# Reshaping a minibinder against a plant diphosphatase

The surface this binder covers has two characters. One part is largely hydrophobic, formed by the target's N-terminus, a strand and nearby helices; the other is a run of loops rich in lysine and arginine. The target is a diphosphoinositol-polyphosphate diphosphatase from Streptophytina, possibly a single domain of it.

Target sequence: MVDNGIFRSGFPNSTNFSFLQSLSLRSIIYLCPEPYPEANTDFLMANGIQLYQFGIDGAKEPFVNIPEDTIREALKVVIDARNHPLLIHCKRGKHRTGCLVGCLRKLQRWCLTSVFDEYQRFAAAKARISDQRFMELFDTSSFKHLPMPFSCSKR

Starting binder: EITLEEALSFFHNKALQRIFREYAEEYLRENGSGRMSAATFQELLMKAYEEFLRRPPSEEDSDDEDD

A model of the two together, with the target as the first chain:
């Protein structure tokens, strides 16, 4: 769990749907470029859950390219409380999800050490320097006039 | 309401799952139930998440293939 009303995970499947229904999700942010599977789409439609797809290729280093504009648009959805409760996921919930969550922590004014620590706890041995560089360089100035759903400065 | 098994199946991080299981098992034992509300799940998850970040990283954190 990232914050109240904001969850993160790997790819949910049909064995998770009953559990997800219990969370009363309003939206899901899906960070993979592939079409959302039919079973997952049917589940969302049956429960009135809005899908926001921001496809980011799951390439490996040195071919990692994280599109800043895509992350920026996804982040706008995350910070809008009307979309909560919300789930962020990609394939494994580590790299692409970790980049988005790390950028959210920058908006919350976490120091970079804390941002990297959280990312590394989920990515572990698979942590990528390119992901951390992306989070370090991500410009938050376009958000400084937007309302935030929660307090800044957590760590 | 949510069973422990349903909640645990949602976790992809083994270290966080283990910490959550500890909190959840204590709660369910005290309440004599095999189920928890969504609100209770979120409370226990927040506790587990705070503990997870407080503990040193462990070998249990590395497990799966890349995206």
């Amino acid at each position: 769990m990232v914050d109240n009303g904001i969850f993160r995970s790997g790819f949910p499947n049909s064995t998770n749907f009953s559990f997800l229904q219990s969370l009363s999700l309003r939206s899901i942010i899906y960070l993979c470029p592939e079409p959302y599977p039919e079973a997952n789409t049917d589940f969302l439609m049956a429960n009135g859950i809005q899908l926001y797809q921001f496809g980011i290729d799951g390439a490996k280093e040195p071919f990692v390219n994280i599109p800043e504009d895509t992350i920026r648009e996804a982040l706008k959805v995350v910070i809008d409380a009307r979309n909560h409760p919300l789930l962020i996921h990609c394939k494994r919930g580590k790299h692409r999800t970790g980049c988005l969550v790390g950028c959210l922590r920058k908006l919350q004014r976490w120091c970079l050490t804390s941002v990297f620590d959280e990312y590394q706890r989920f990515a572990a041995a698979k942590a990528r320097i390119s992901d951390q560089r992306f989070m370090e360089l991500f410009d938050t100035s376009s958000f400084k006039h937007l309302p935030m759903p929660f307090s800044c400065s957590k760590r | 309401e949510i069973t422990l098994e349903e909640a645990l199946s949602f976790f992809h991080n083994k270290a966080l799952q283990r910490i959550f299981r500890e909190y959840a098992e204590e709660y369910l034992r005290e309440n004599g139930s095999g189920r928890m509300s969504a609100a209770t799940f979120q409370e226990l998850l927040m506790k587990a998440y705070e503990e997870f970040l407080r503990r040193p990283p462990s070998e249990e954190d590395s497990d799966d293939e890349d995206d």

The 67-residue binder sets its helices against the hydrophobic part and extends an acidic tail toward the basic loops. All structures here are computed, and every verdict on binding comes from those models, not from measurement. Each design alters the current lead, initially the starting binder.

## F52I + D66Q

Binder F52, in the third helix, rests against target R121 and F122, while D66 in the tail forms salt bridges with target K60 and K126. If we introduce F52I + D66Q, should we expect the binder to improve?

Prediction: No, expect a decline. The model cannot place the variant reliably. Isoleucine lacks the flat ring and glutamine lacks the charge, so either could be responsible.

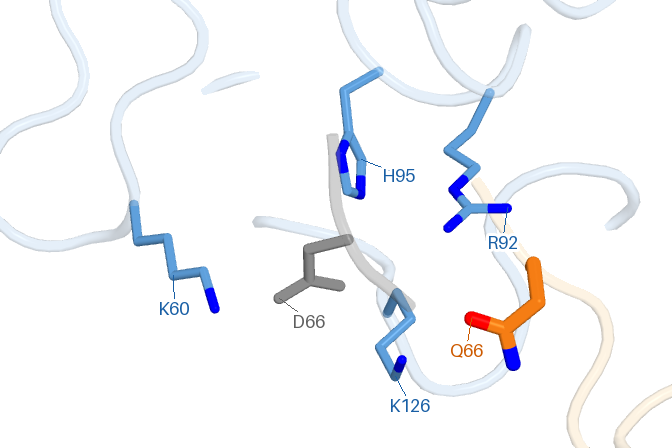
D66Q laid onto the earlier pose near target K60, R92, H95 and K126, with the old side chain gray, the new one orange and the target's residues blue. In every panel, a dashed line is a polar contact in that particular model; the discussion ignores those that don't recur across predictions.

## F10V + L53H + D66Y + D67E

Binder F10, in the first helix, contacts target S9, F19 and L20, and binder L53 meets target E118 and R121. In the tail, D66 pairs with the target's lysines and D67 with its R96. Does F10V + L53H + D66Y + D67E favour or disfavour binding?

Prediction: It disfavours binding. No dependable pose emerges. A smaller hydrophobic side chain, a more polar helix position and an altered tail are all plausible causes.

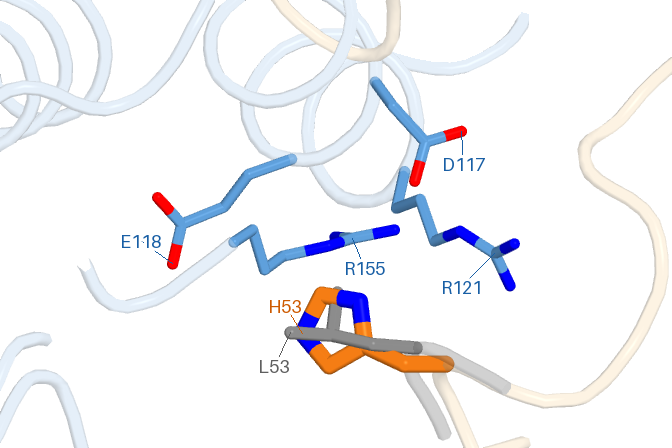
L53H laid onto the earlier pose, near target D117, E118 and R121.

## A7W + L45I + Y49I + D66E

Binder A7 grazes target F19, L45 lies against target M1 and F7, and Y49 contacts target M1 and F122 while hydrogen bonding to E118. Binder D66 holds its salt bridges. Is A7W + L45I + Y49I + D66E harmful or helpful to the complex?

Prediction: Harmful. The binder's placement becomes uncertain. Isoleucine cannot supply the tyrosine's hydrogen bond, and tryptophan may crowd the interface, but their effects cannot be separated.

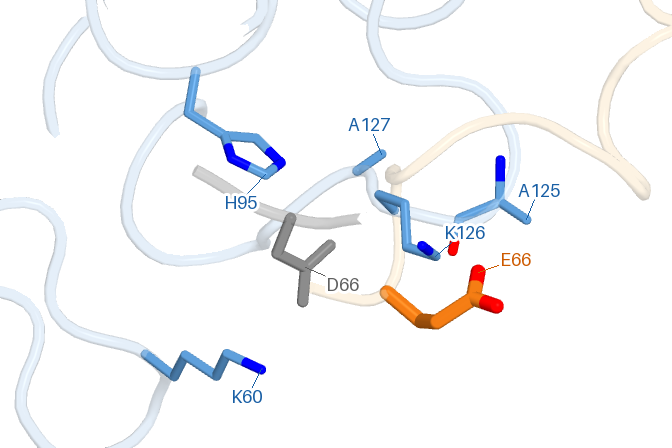
D66E laid onto the earlier pose, near target K60, H95 and K126.

## L16I + D66L

Binder L16, in the second helix, lightly brushes target F122, and D66 pairs with target K60 and K126. What verdict describes the binding consequence of L16I + D66L?

Prediction: Decline. The model settles on no convincing arrangement. Leucine offers no charge to the lysines, and isoleucine's branching near the backbone may suit the helix less well.

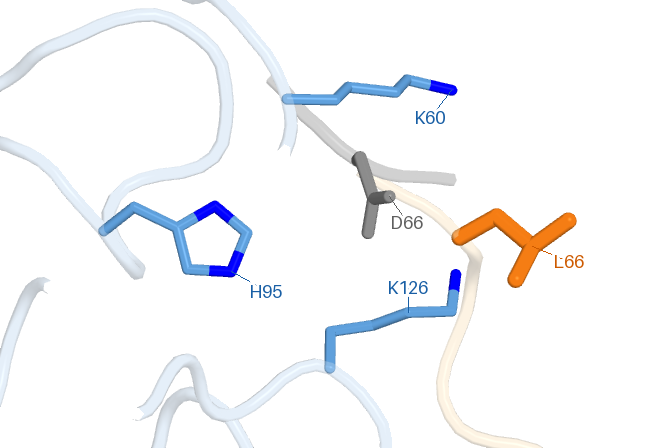
D66L laid onto the earlier pose, near target K60, H95 and K126.

## I2A + F41H + L45F + D67F

Binder I2 and F41 share target F19, while L45 covers target M1 and F7. The binder's terminal D67 bonds to target R96 and the backbone of R92. Would I2A + F41H + L45F + D67F raise or lower binding?

Prediction: Lower it, most likely. The pose is unreliable. Thinner hydrophobic cover over target F19 could explain this, as could losing an acid beside the arginines.

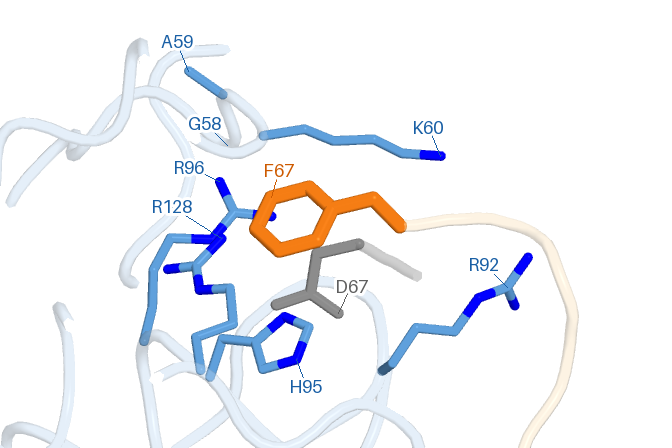
D67F near target K60, R92, H95 and R96.

## Y49W + D63Q

Binder Y49 spans target M1 and F122 and hydrogen bonds to E118; D63 in the tail only skims target K94. Should we expect Y49W + D63Q to improve the binder?

Prediction: No, expect a decline. The complex cannot be modelled with confidence. Tryptophan is aromatic but wider, with its hydrogen bond donor in a different place, so it may fit poorly. The lost tail charge could also matter.

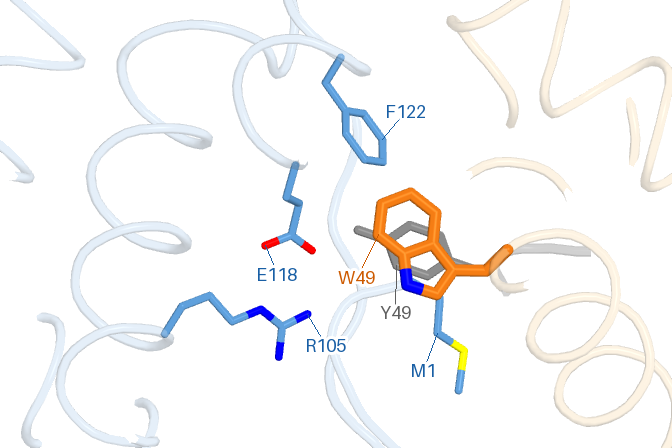
Y49W among target M1, R105, E118 and F122.

## L53F + D66W

Binder L53 nestles against target E118 and R121, and D66 faces target K60 and K126. Is binding favoured or disfavoured by L53F + D66W?

Prediction: Disfavoured. No trustworthy pose results, perhaps because of the added bulk or the missing charge. The starting binder remains the current lead.

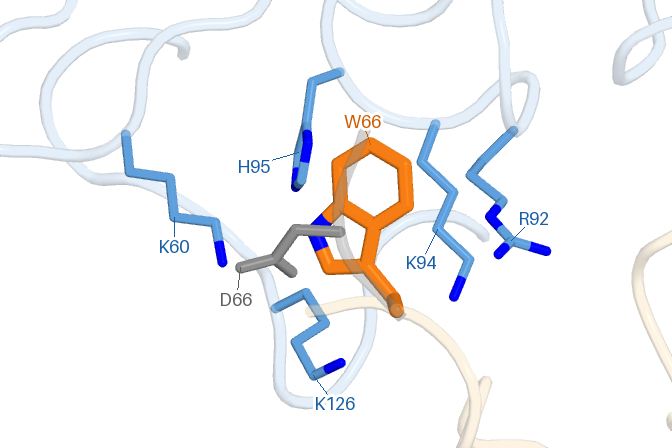
D66W laid onto the earlier pose, near target K60, R92, K94, H95 and K126.

## M46R + P57R

Binder M46, in the third helix, contacts target M1, and P57, early in the tail, leans on target R121. Is M46R + P57R harmful or helpful?

Prediction: Helpful, by a large margin. Binder R57 keeps the contact with target R121, forms a salt bridge with D117 and hydrogen bonds to Q120. Binder R46 only grazes target M1 and N4, while F10 now reaches target L87. The likelier contributor is R57, whose long, charged side chain may fasten the base of the tail. Both changes enter the current lead.

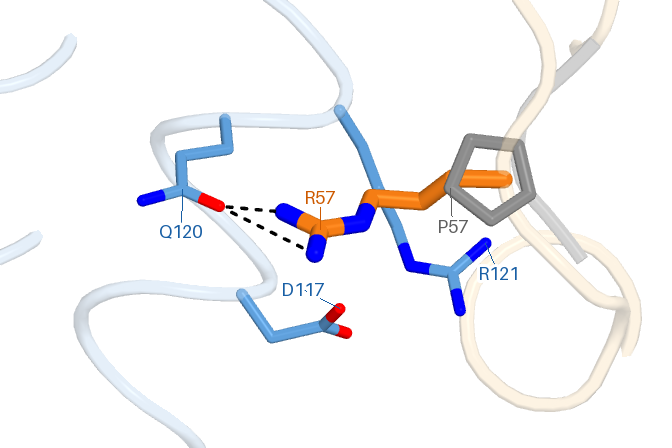
P57R beside target D117, Q120 and R121.

## S33T + Q42A

Binder S33 sits in a loop without lasting target contact, and Q42, in the third helix, lies against target M1 and F7. What is the binding consequence of S33T + Q42A?

Prediction: Negligible. Binder T33 stays clear and A42 just brushes target M1. Binder D63 gains a salt bridge with target K94, while D67 loses hydrogen bonds to the target backbone. The glutamine seems dispensable, but the current lead is unchanged.

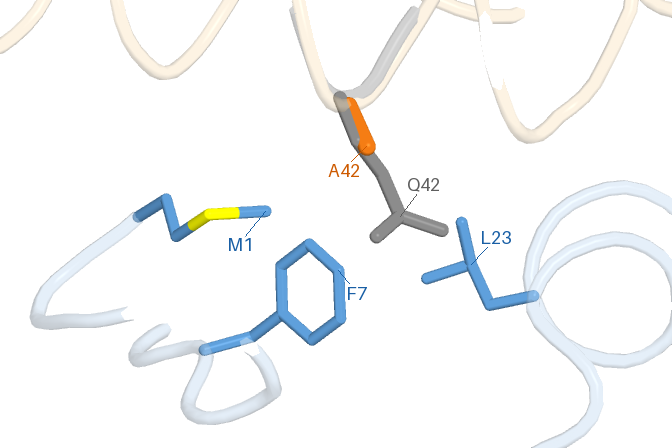
Q42A near target M1, F7 and L23.

## F10G + F52M

Binder F10 sits among target S9, F19, L20 and L87, and F52 lies against target R121 and F122. Would F10G + F52M raise or lower binding?

Prediction: Lower it sharply. The model loses any definite pose. Glycine probably leaves a cavity and loosens the helix, while flexible methionine may be a poor substitute for a ring.

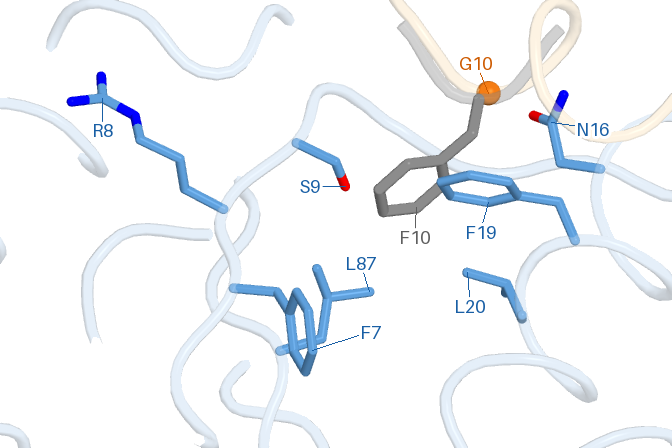
F10G near target F7, S9, F19, L20 and L87.

## R57A + D61E

Binder R57 engages target D117, Q120 and R121, whereas D61 in the tail only brushes R121. If we introduce R57A + D61E, should we expect improvement?

Prediction: No, expect a steep decline. Binder A57 retains just a faint touch on target R121, and E61 finds no regular partner. Binder R46 is still present, which strengthens the case for the R57 salt bridge and hydrogen bond, although D61E may share the blame.

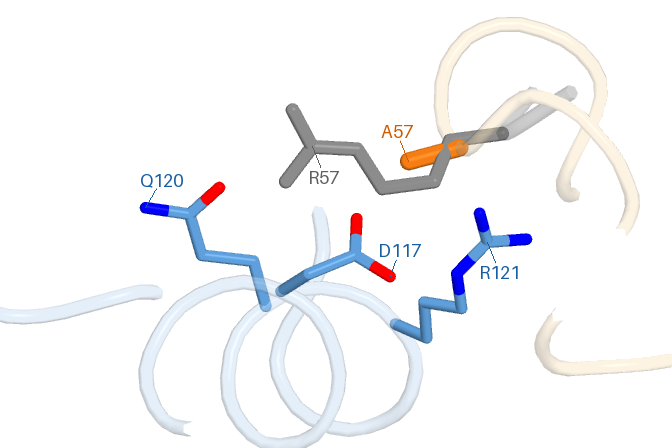
R57A beside target D117, Q120 and R121.

## L45Y + S62D

Binder L45 covers target M1 and F7 from the third helix, and S62 in the tail skims target K94. Does L45Y + S62D favour or disfavour binding?

Prediction: It favours binding. Binder Y45 keeps the leucine's contacts and adds a hydrogen bond to the backbone of target M1. Binder D62 meets target A125, and neighbouring D63 pairs with target K94. The hydroxyl and the extra acid near a basic loop could each help. Both are carried forward.

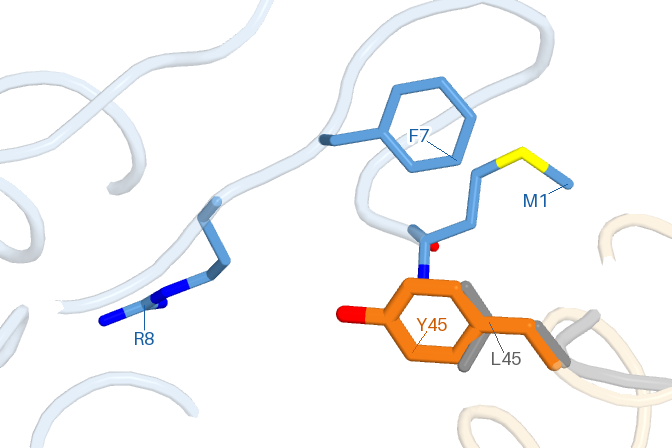
L45Y beside target M1, F7 and R8.

## S9D + E60L

Binder S9, in the first helix, hydrogen bonds to target N16, and E60 in the tail has no persistent contact. Is S9D + E60L harmful or helpful?

Prediction: Neither; roughly neutral. Binder D9 bonds to target T15 as well as N16, and L60 settles against target R121. However, binder N13 loses its hold on target R121 and F122, so gains and losses may cancel. Neither change is kept.

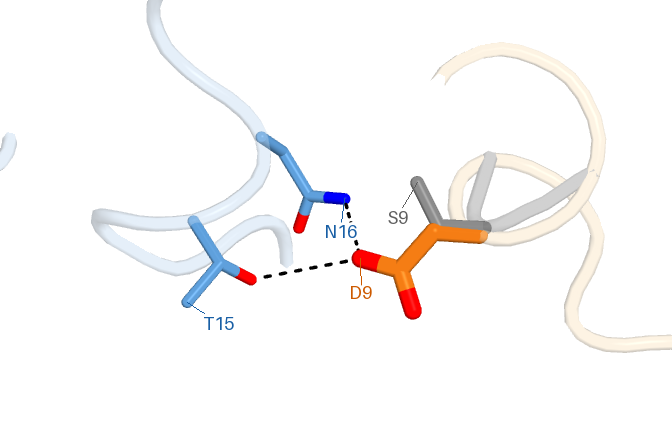
S9D beside target T15 and N16.

## E6I + F52Y

Binder E6, in the first helix, grazes target S18 and F19, while F52 sits against target R121 and F122. Which verdict describes binding after E6I + F52Y?

Prediction: Decline, and a large one. No credible pose remains. The added hydroxyl may find neither room nor a partner. Designs with isoleucine and methionine here also fell, suggesting a specific fit for phenylalanine, though each carried another change.

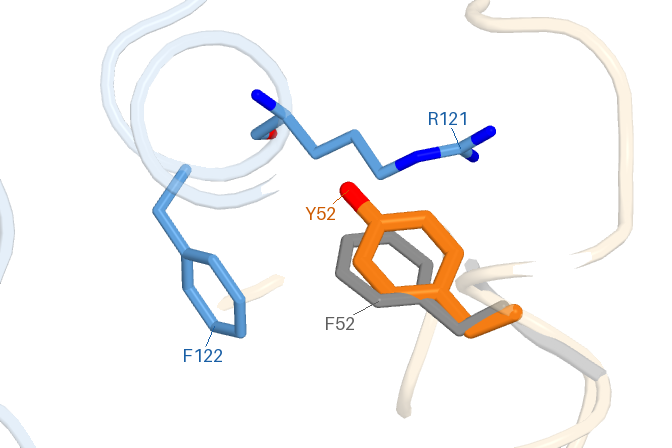
F52Y beside target R121 and F122.

## E1G + S9D + F11I + Q42A

Binder E1 and F11 make no lasting target contact. Binder S9 bonds to target N16, and Q42 contacts target M1 and F7. Would E1G + S9D + F11I + Q42A raise or lower binding?

Prediction: Raise it, most likely. Binder G1 and I11 remain off the interface, D9 bonds to target N16, and A42 just brushes target M1. Binder E6 settles against target F19, but H12 and Y45 lose their bonds to the target backbone. These contacts do not explain the gain, and S9D and Q42A each appeared earlier in neutral designs. All four changes join the current lead.

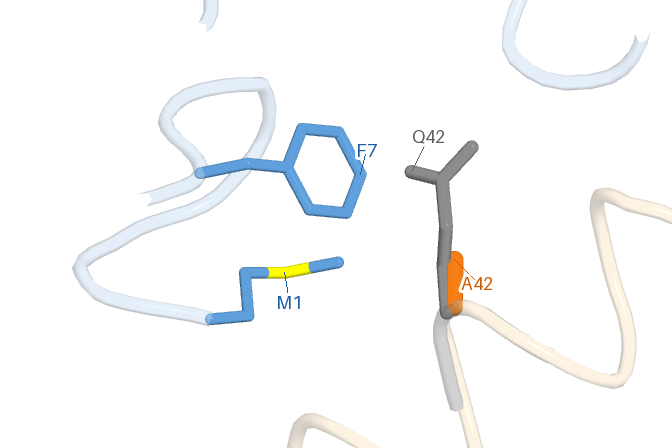
Q42A near target M1 and F7.

## F10L + D61N + D62V + D66E

Binder F10 now contacts target F7, S9, F19, L20 and L87. In the tail, D61 meets target A125, while D62 and D66 pair with target K94 and K60, respectively. Should we expect F10L + D61N + D62V + D66E to improve the binder?

Prediction: No, expect a large decline. Binder L10 touches target N16, F19 and L20 but misses F7 and L87. The new tail residues make only glancing contacts, and their predecessors' salt bridges vanish, even where glutamate preserves the charge. Shallower packing and a looser tail may both contribute.

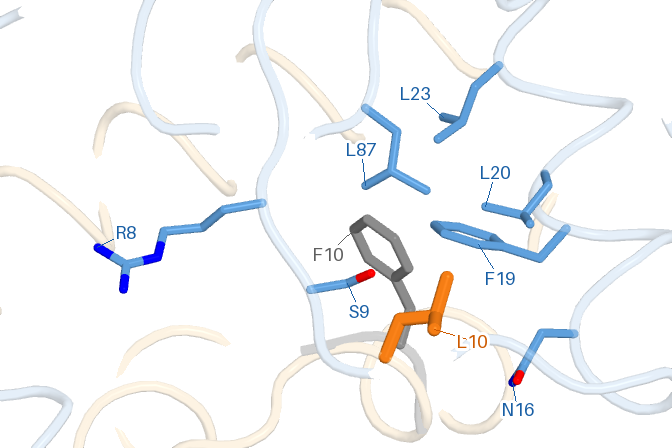
F10L among target S9, N16, F19, L20 and L87.

## E22A + D64G

Binder E22, in the second helix, has no regular target contact, and D64 in the tail skims target K126. Does E22A + D64G favour or disfavour binding?

Prediction: It does neither. Binder A22 stays clear, G64 brushes target K94 and K126, and nearby tail contacts shift. Neither acid had a firm partner, which may explain the tolerance. The current lead stands.

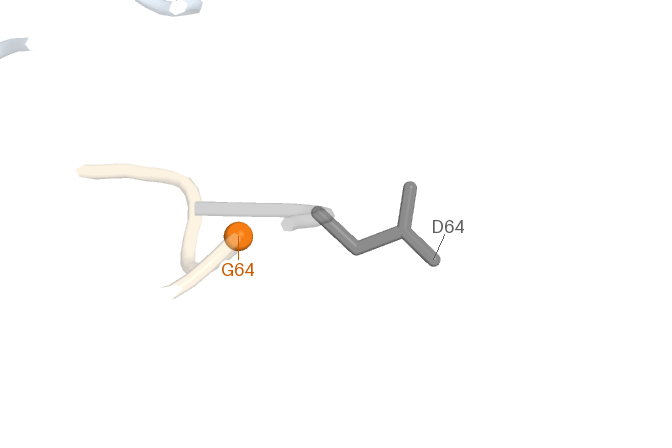
D64G with the old binder laid onto the new pose, and no target residue close enough to be drawn.

## What this target wants

The best design combines E1G + S9D + F11I + Q42A + L45Y + M46R + P57R + S62D. It has a confidently modelled interface and is predicted to bind far better than the starting binder.

Final binder: GITLEEALDFIHNKALQRIFREYAEEYLRENGSGRMSAATFAELYRKAYEEFLRRPRSEEDDDDEDD

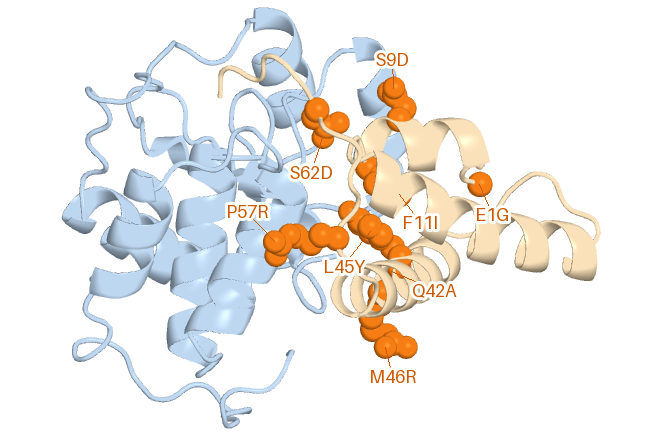
The final complex, with the target pale blue, the binder pale orange and side chains that differ from the start as orange spheres.

Because changes came in groups, each preference is an inference. The predictions favour phenylalanine at binder position 10, reaching target F7, F19, L20 and L87, with hydrophobic I2 and F41 also covering target F19. Along the binder's third helix, they favour tyrosines at 45 and 49 over target M1, phenylalanine at 52 against target R121 and F122, and leucine at 53.

In the binder's tail, they favour arginine at 57 for target D117 and Q120, followed by aspartates at 62, 66 and 67 for target K94, K60 and R96. Binder positions 22, 33, 42 and 64 appear tolerant. The predictions argue against shrinking binder F10 or R57, replacing Y49 or F52 even with another aromatic, and disturbing the tail aspartates that pair with the target's basic residues.